Substitutions in a nanobody directed at an SCP2 sterol-binding domain

The target was an SCP2 sterol-binding domain-containing protein from Pseudomonadota.

Target sequence: MSPRELLHQLPSVFNKVAAGPLRCTIQFIASESAYVTVADGTCTVCDGTAPDADLVVTLSDKYLVELLKGKLNPAIGLMLRKLKAEGNLDLGMSLTSLFDFSKL

Starting nanobody, numbered sequentially rather than by an antibody scheme: DVQLVESGGGLVQPGGSLRLSCAASGDTKGIALTGWYRQAPGKQRELVATISRFGETHYADSVKGRFTISRDNAKNTVYLQMNSLRPEDTAVYYCNAIRSRRKRPAEHYWGQGTLVTVSS

In silico complex, binder last:
């Protein structure tokens, strides 16, 4: 399954209780770009570039697949430079709380 | 700018313990993630442990159960408690911190390292 296809499955593993009142946009940049919007207890995914993302994560397709399948922790990815991040890094650290990557 | 200063390294016998400290100074607001790396002679630098601003931790498999990373926010200091030390833990230990930056990629800051030698 491609990284883009995996990203579009994020709503199916979204933890709305963990998200609570959170409102954010997270941009993923790989060979194809998509962004995830969390708002009002819902999660949506759009292809392309968000107008104003709170966090921008750039990584290879390989590492994006690993991240989405729970094989690469976001903090470890950042420390090992397997991903680059810009913006609110606390959102990046929250990804494993917001989404159950074990189910992808 | 962020400056990181490691301390607490030294010579210890196998089975012993050491506590490393990483004191951060300068513009420390926005540090999201701090970690310890080590580099043994002739080997690549490897990640040992990380701690997030909110206390979430991760460890390399080789140190799980023996090392504990912790944070004292009042002192801007991160610690690595190393127990049950083995000769293969001998390395220079480096502190690393990652600071959030609006509209620019986050950057890594490094200390100069502290030597840990585990030897009979």
């Amino acid at each position: 399954m491609s990284p883009r296809e995996l990203l579009h499955q994020l709503p199916s593993v979204f933890n709305k209780v963990a998200a609570g009142p959170l409102r954010c946009t997270i941009q993923f940049i790989a060979s194809e770009s998509a962004y995830v919007t969390v708002a009002d207890g819902t999660c949506t995914v759009c292809d392309g570039t968000a107008p104003d993302a709170d966090l921008v994560v750039t990584l290879s397709d390989k590492y994006l697949v690993e991240l989405l399948k729970g094989k690469l922790n976001p903090a470890i990815g950042l420390m090992l430079r397997k991903l680059k991040a810009e913006g609110n890094l606390d959102l990046g650290m929250s990804l494993t709380s917001l989404f159950d990557f074990s189910k992808l | 700018d962020v400056q990181l200063v490691e301390s607490g390294g030294g010579l210890v016998q196998p089975g012993g313990s050491l506590r490393l400290s990483c004191a951060a100074s300068g513009d420390t607001k926005g540090i999201a993630l701090t970690g310890w790396y080590r580099q043994a002679p002739g080997k690549q630098r490897e990640l040992v442990a990380t701690i997030s601003r909110f206390g979430e931790t991760h460890y390399a498999d080789s140190v799980k159960g023996r090392f504990t990373i912790s944070r004292d926010n009042a002192k801007n200091t991160v610690y690595l408690q190393m127990n049950s030390l083995r000769p293969e833990d001998t390395a220079v230990y480096y502190c690393n911190a990652i600071r959030s930056r609006r509209k620019r990629p986050a950057e890594h800051y490094w200390g100069q390292g502290t030597l840990v030698t585990v030897s009979s």

All structures and binding effects described here were computed rather than measured.

After Ala32Lys + His58Leu in the nanobody, the predicted interface was far less stable than that of the starting design, the initial reference. Ala32 had rested against target Leu89, while His58 had hydrogen-bonded to target Asn73 and touched Ile76. The variant could not be placed reliably on the target. A long, charged lysine may have suited the leucine surface poorly, but neither substitution was tested alone.

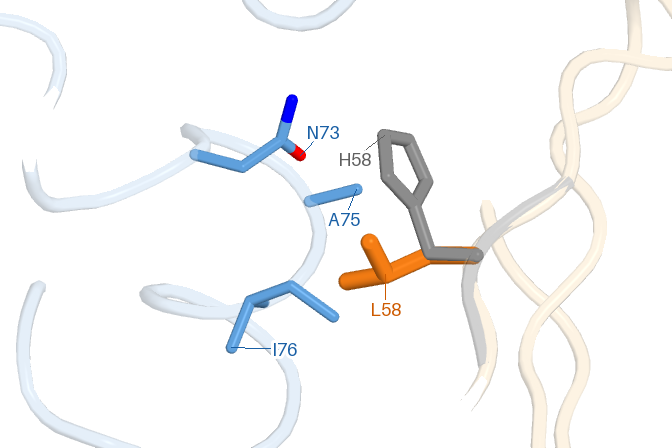
His58Leu overlaid on the earlier pose near target Asn73, Ala75 and Ile76, with the old side chain gray, the new one orange and target residues blue. These views use one predicted model apiece and draw its polar contacts as dashes; the text follows the consensus of the predictions, so the two can differ.

With His58Gln, predicted binding improved, and the variant became the reference. The CDR2 glutamine still lay against target Asn73 and Ile76, although the hydrogen bond was gone, and binder Leu33 now reached target Leu78. A flexible amide may have fitted this partly polar site more easily than a ring.

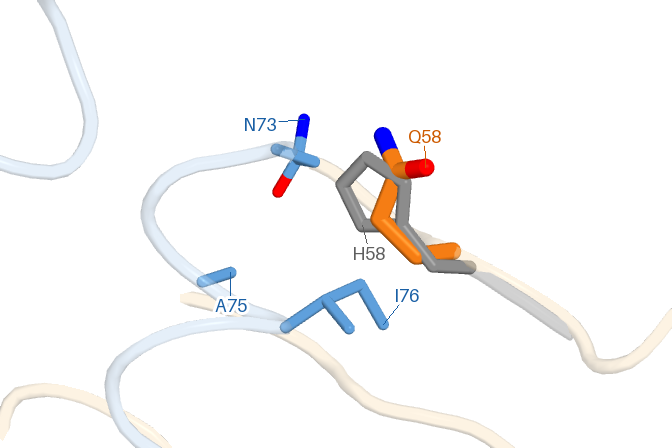
His58Gln with target Asn73, Ala75 and Ile76.

Ile98Phe was expected to lower affinity sharply. In CDR3, Ile98 had nestled against target Leu78 and Met79, whereas the variant had no dependable pose. Phenylalanine preserved the hydrophobic character, so its larger, flatter shape may have been hard to accommodate in this version of the loop.

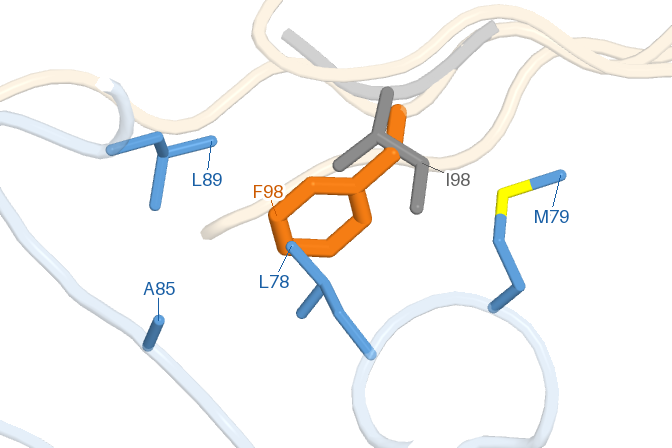
Ile98Phe overlaid on the earlier pose, with target Leu78, Met79, Ala85 and Leu89.

With Ser100Asp + Arg104Pro, the complex was predicted to form much less readily, and its geometry was uncertain. Binder Ser100 had hydrogen-bonded to the backbone of target Gly87, and the backbone of Arg104 to target Glu86. Aspartate lacks the serine hydroxyl, and proline constrains the main chain, so either could have disturbed this part of CDR3.

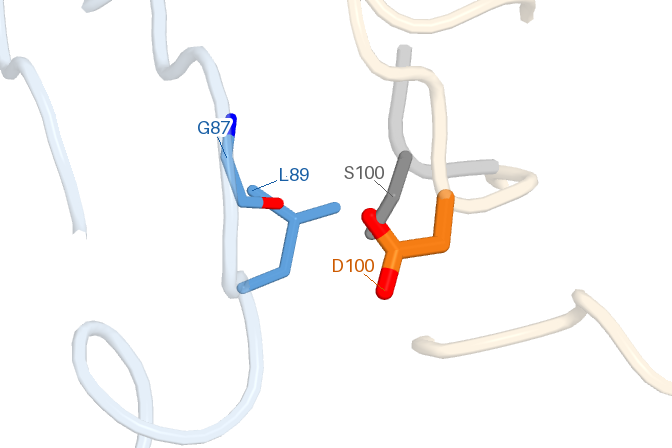
Ser100Asp with target Gly87 and Leu89.

The Arg104Leu variant was expected to bind about as well as the reference, which was retained. Leucine only grazed target residues 85 to 87, and the bond to Glu86 disappeared. Binder Ser100 and Arg101 gained bonds to the target backbone, while Leu33 and His108 lost some contacts. The arginine side chain therefore appeared dispensable.

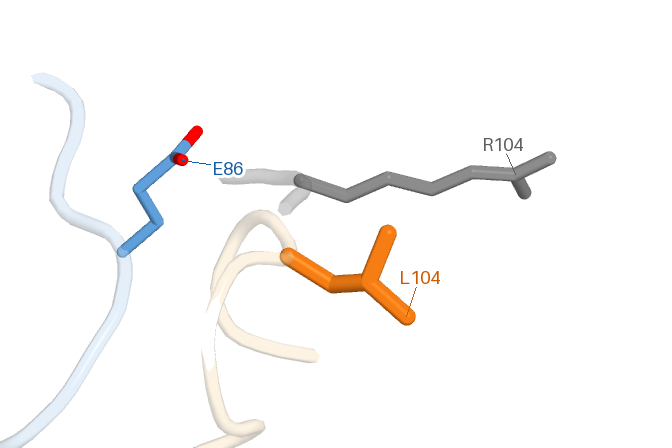
Arg104Leu with target Glu86.

By the model's reckoning, Ile98Asp + Ala106Val gave a much weaker binder, with no credible pose. Aspartate put a charge where isoleucine had met target Leu78 and Met79. Valine added a branch where Ala106 had touched target Leu89 and paired, backbone to backbone, with Ala85. Either buried charge or crowding could have been responsible.

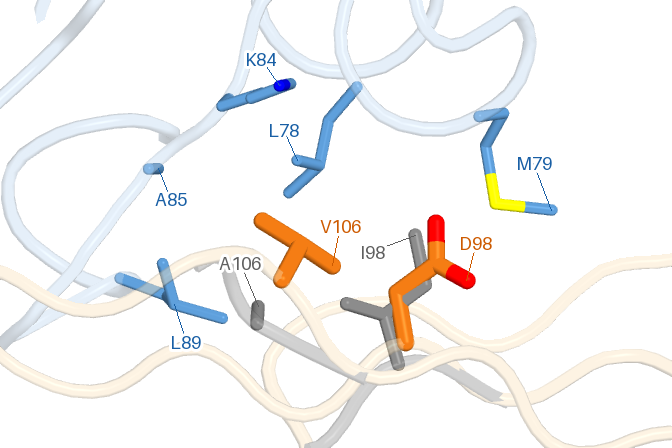
Ile98Asp + Ala106Val overlaid on the earlier pose, with target Leu78, Met79, Lys84, Ala85 and Leu89.

After Thr34Glu + Gly35Val, the modelled interface was far less stable. Both original CDR1 residues had only brushed target Met79, and the variant did not settle into a trustworthy pose. Such light contacts did not explain the loss, although the larger side chains may have crowded the methionine or strained the nanobody itself.

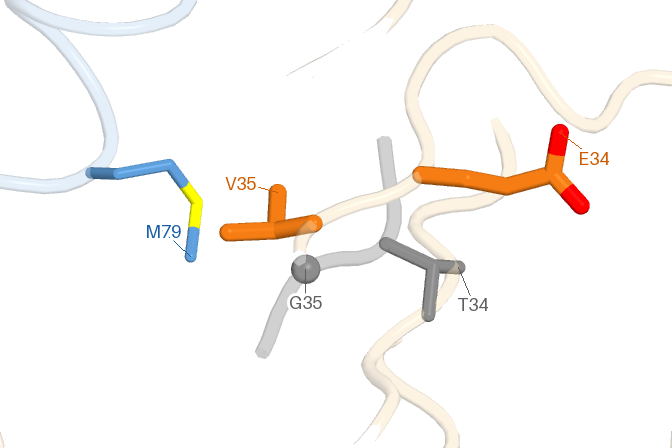
Thr34Glu + Gly35Val with target Met79.

With Asn96Tyr, predicted binding deteriorated. Tyrosine lay against target Met79 as asparagine had, but binder His108 lost its contact with Met79 and its bond to the Leu78 backbone, and Arg53 no longer pressed on target Asp90. New backbone bonds and a salt bridge from binder Lys103 to target Asp52 did not compensate. The bulky ring may have displaced its neighbors.

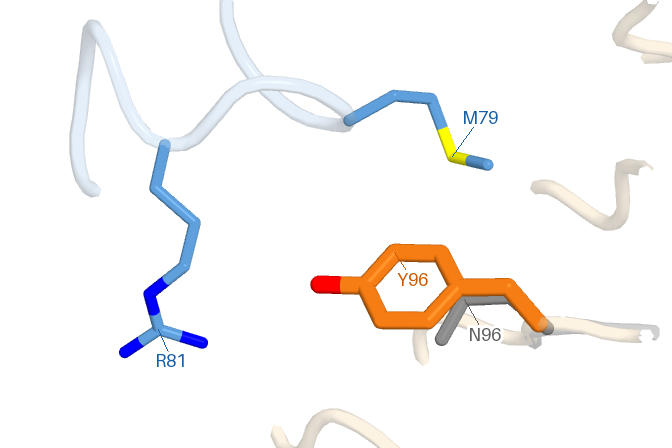
Asn96Tyr with target Met79 and Arg81.

Ser100Ile + Arg102Phe was expected to reduce affinity greatly, and no reliable pose emerged. Binder Arg102 had made no lasting contact with the target, whereas Ser100 had touched target Leu89 and bonded to the Gly87 backbone. Isoleucine could not supply that bond, a plausible cause of the loss, though the phenylalanine may also have contributed.

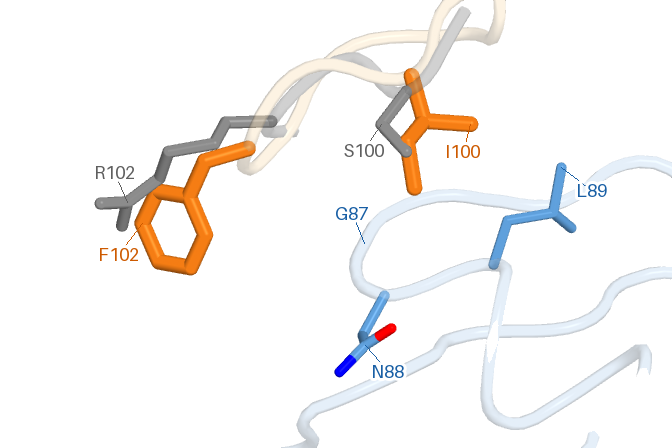
Ser100Ile + Arg102Phe with target Gly87, Asn88 and Leu89.

With Ile98Phe + Arg99Leu, the complex was predicted to form more readily, and this variant became the reference. Phe98 covered target Leu78 and Met79, while Leu99, like the arginine before it, scarcely reached target Leu89. Binder Ser100 and Arg101 gained backbone partners in target Leu89 and Gly87, His108 moved its hydrogen bond from the backbone of target Leu78 to that of Met79, and Asn96 drew away from Met79.

Because Ile98Phe alone had fared so poorly, Arg99Leu evidently made the difference, perhaps by letting the loop accommodate the ring. A residue with almost no target contact could thus decide the effect of its neighbor.

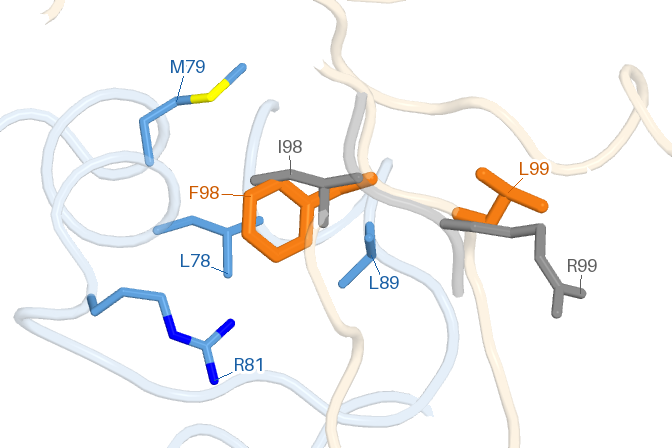
Ile98Phe + Arg99Leu with target Leu78, Met79, Arg81 and Leu89.

The Leu33Phe + Ala106Lys variant was expected to bind far less tightly than the reference, and its placement was unresolved. Binder Leu33 had fitted among target Ala75, Leu78, Met79 and Met93, and Ala106 had lain close against target Ala85 and Leu89. Both substitutions added bulk at apparently snug sites, and lysine also brought a charge.

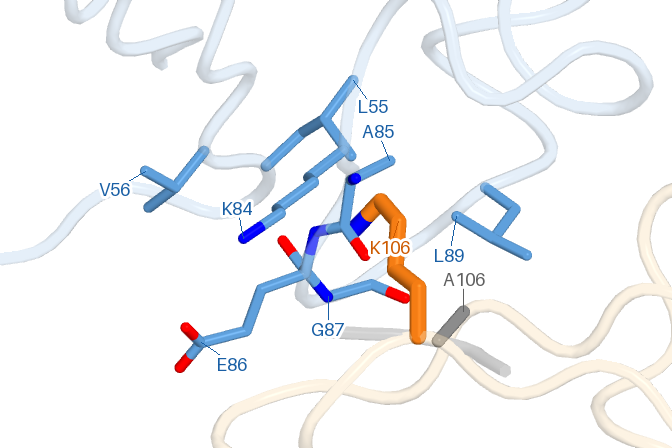
Ala106Lys overlaid on the earlier pose, with target Leu55, Val56, Lys84, Ala85, Glu86, Gly87 and Leu89.

In the model, Phe98Leu + Pro105Leu gave about as good a binder as the reference and was not carried forward. Leu98 kept target Leu78 but exchanged Met79 for Leu89, while binder Asn96 regained contact with Met79. Leu105 leaned on target Lys84 as proline had. Position 98 thus seemed not to require an aromatic ring.

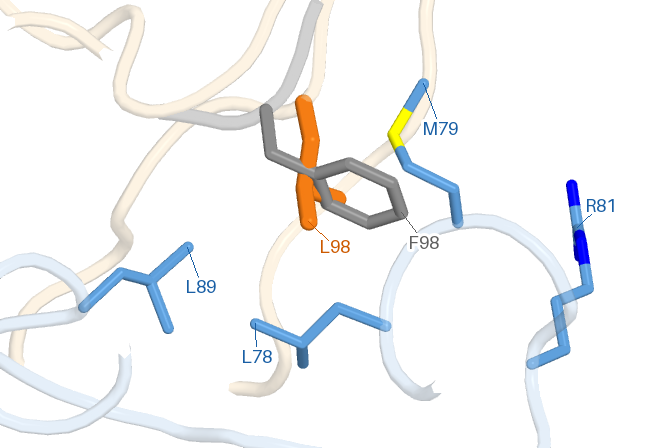
Phe98Leu with target Leu78, Met79, Arg81 and Leu89.

After Ser52Pro + Lys103Arg, the predicted interface was more stable, and the variant became the reference. Pro52 met target Met93 as serine had, and Arg103 kept the backbone bond to target Glu86, while binder Arg53 packed less closely on target Asp90. No new contact accounted for the gain, but nonpolar proline may have suited the methionine better than a hydroxyl did.

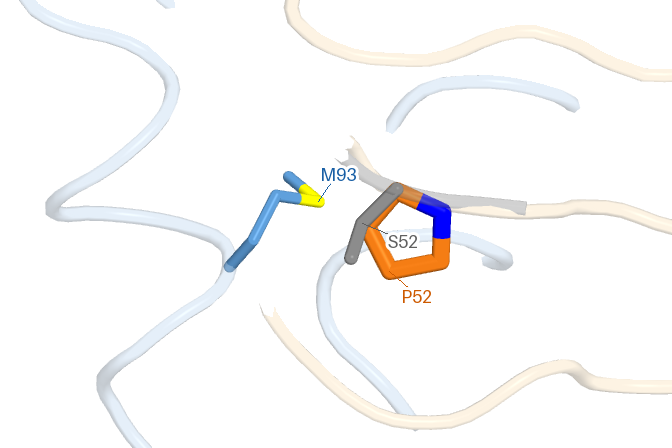
Ser52Pro with target Met93.

With Arg101Lys, predicted binding held steady, and the reference was unchanged. The bond to target Gly87 persisted, although binder Pro105 slipped away from target Lys84. Since that bond joined two backbones, exchanging one basic side chain for another probably mattered little.

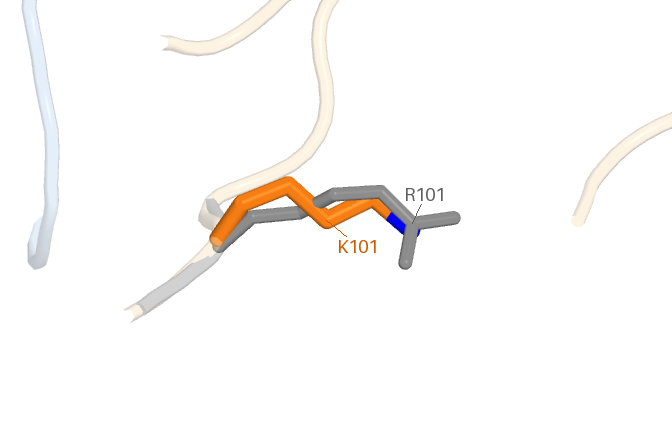
Arg101Lys, with no target residue near enough to be drawn.

Pro52Ala + Arg103Lys was expected to leave affinity essentially intact and was not adopted. Ala52 still touched target Met93, and Lys103 kept the backbone bond to target Glu86. Binder Arg53 regained its packing on target Asp90, while Leu33 lost target Leu78. Restoring lysine without evident cost suggested that the earlier gain had come from replacing Ser52 with a small nonpolar residue.

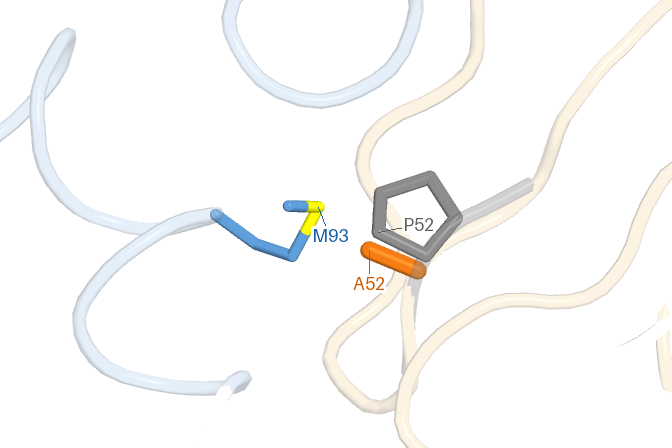
Pro52Ala with target Met93.

With Leu33Val, the complex was predicted to form far less readily. The shorter side chain kept target Ala75 and Met79 and picked up Ile76, but no longer reached Leu78 or Met93. Binder Thr50 also lost target Met79, and Arg103 and Arg104 lost their bonds to Glu86. Leucine's reach across this hydrophobic patch apparently helped to seat the whole nanobody.

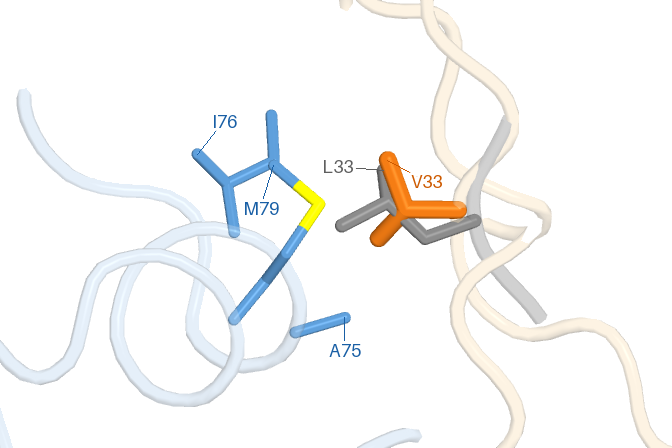
Leu33Val, with the old binder overlaid on the new pose near target Ala75, Ile76 and Met79.

The best design overall carried Ser52Pro + His58Gln + Ile98Phe + Arg99Leu + Lys103Arg. It was predicted to bind far better than the starting nanobody, with a confidently modelled interface.

Final sequence: DVQLVESGGGLVQPGGSLRLSCAASGDTKGIALTGWYRQAPGKQRELVATIPRFGETQYADSVKGRFTISRDNAKNTVYLQMNSLRPEDTAVYYCNAFLSRRRRPAEHYWGQGTLVTVSS

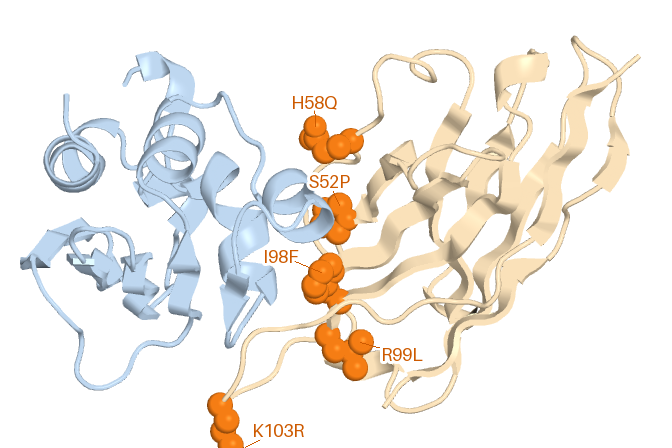
The final complex, with the target pale blue, the binder pale orange and side chains that differ from the start shown as orange spheres.

The predictions favored a binder that enclosed target Met79 and covered the nearby hydrophobic residues Ala75, Leu78, Leu89 and Met93. Leucine at binder position 33 was central, supported by framework Tyr37 and Leu47, by Thr50 and His108, and by a hydrophobic residue at 98, where phenylalanine was favored only alongside Leu99. Proline or alanine suited position 52, and glutamine suited 58.

Along target residues 85 to 89, the modelled interface relied largely on hydrogen bonds involving backbone atoms, made by binder Ser100, Arg101, Arg103, Arg104 and Ala106. Positions 101, 103 and 104 tolerated some side-chain change. Binder Arg53 and Glu107 added salt bridges to target Asp90 and Arg81, respectively.

The predictions argued against shortening Leu33 or placing a bulky ring at 96. Less certainly, because the substitutions came in pairs, they also disfavored replacing Ser100, enlarging the residues at 32 to 35 or 106, putting a charge at 98, or introducing proline at 104.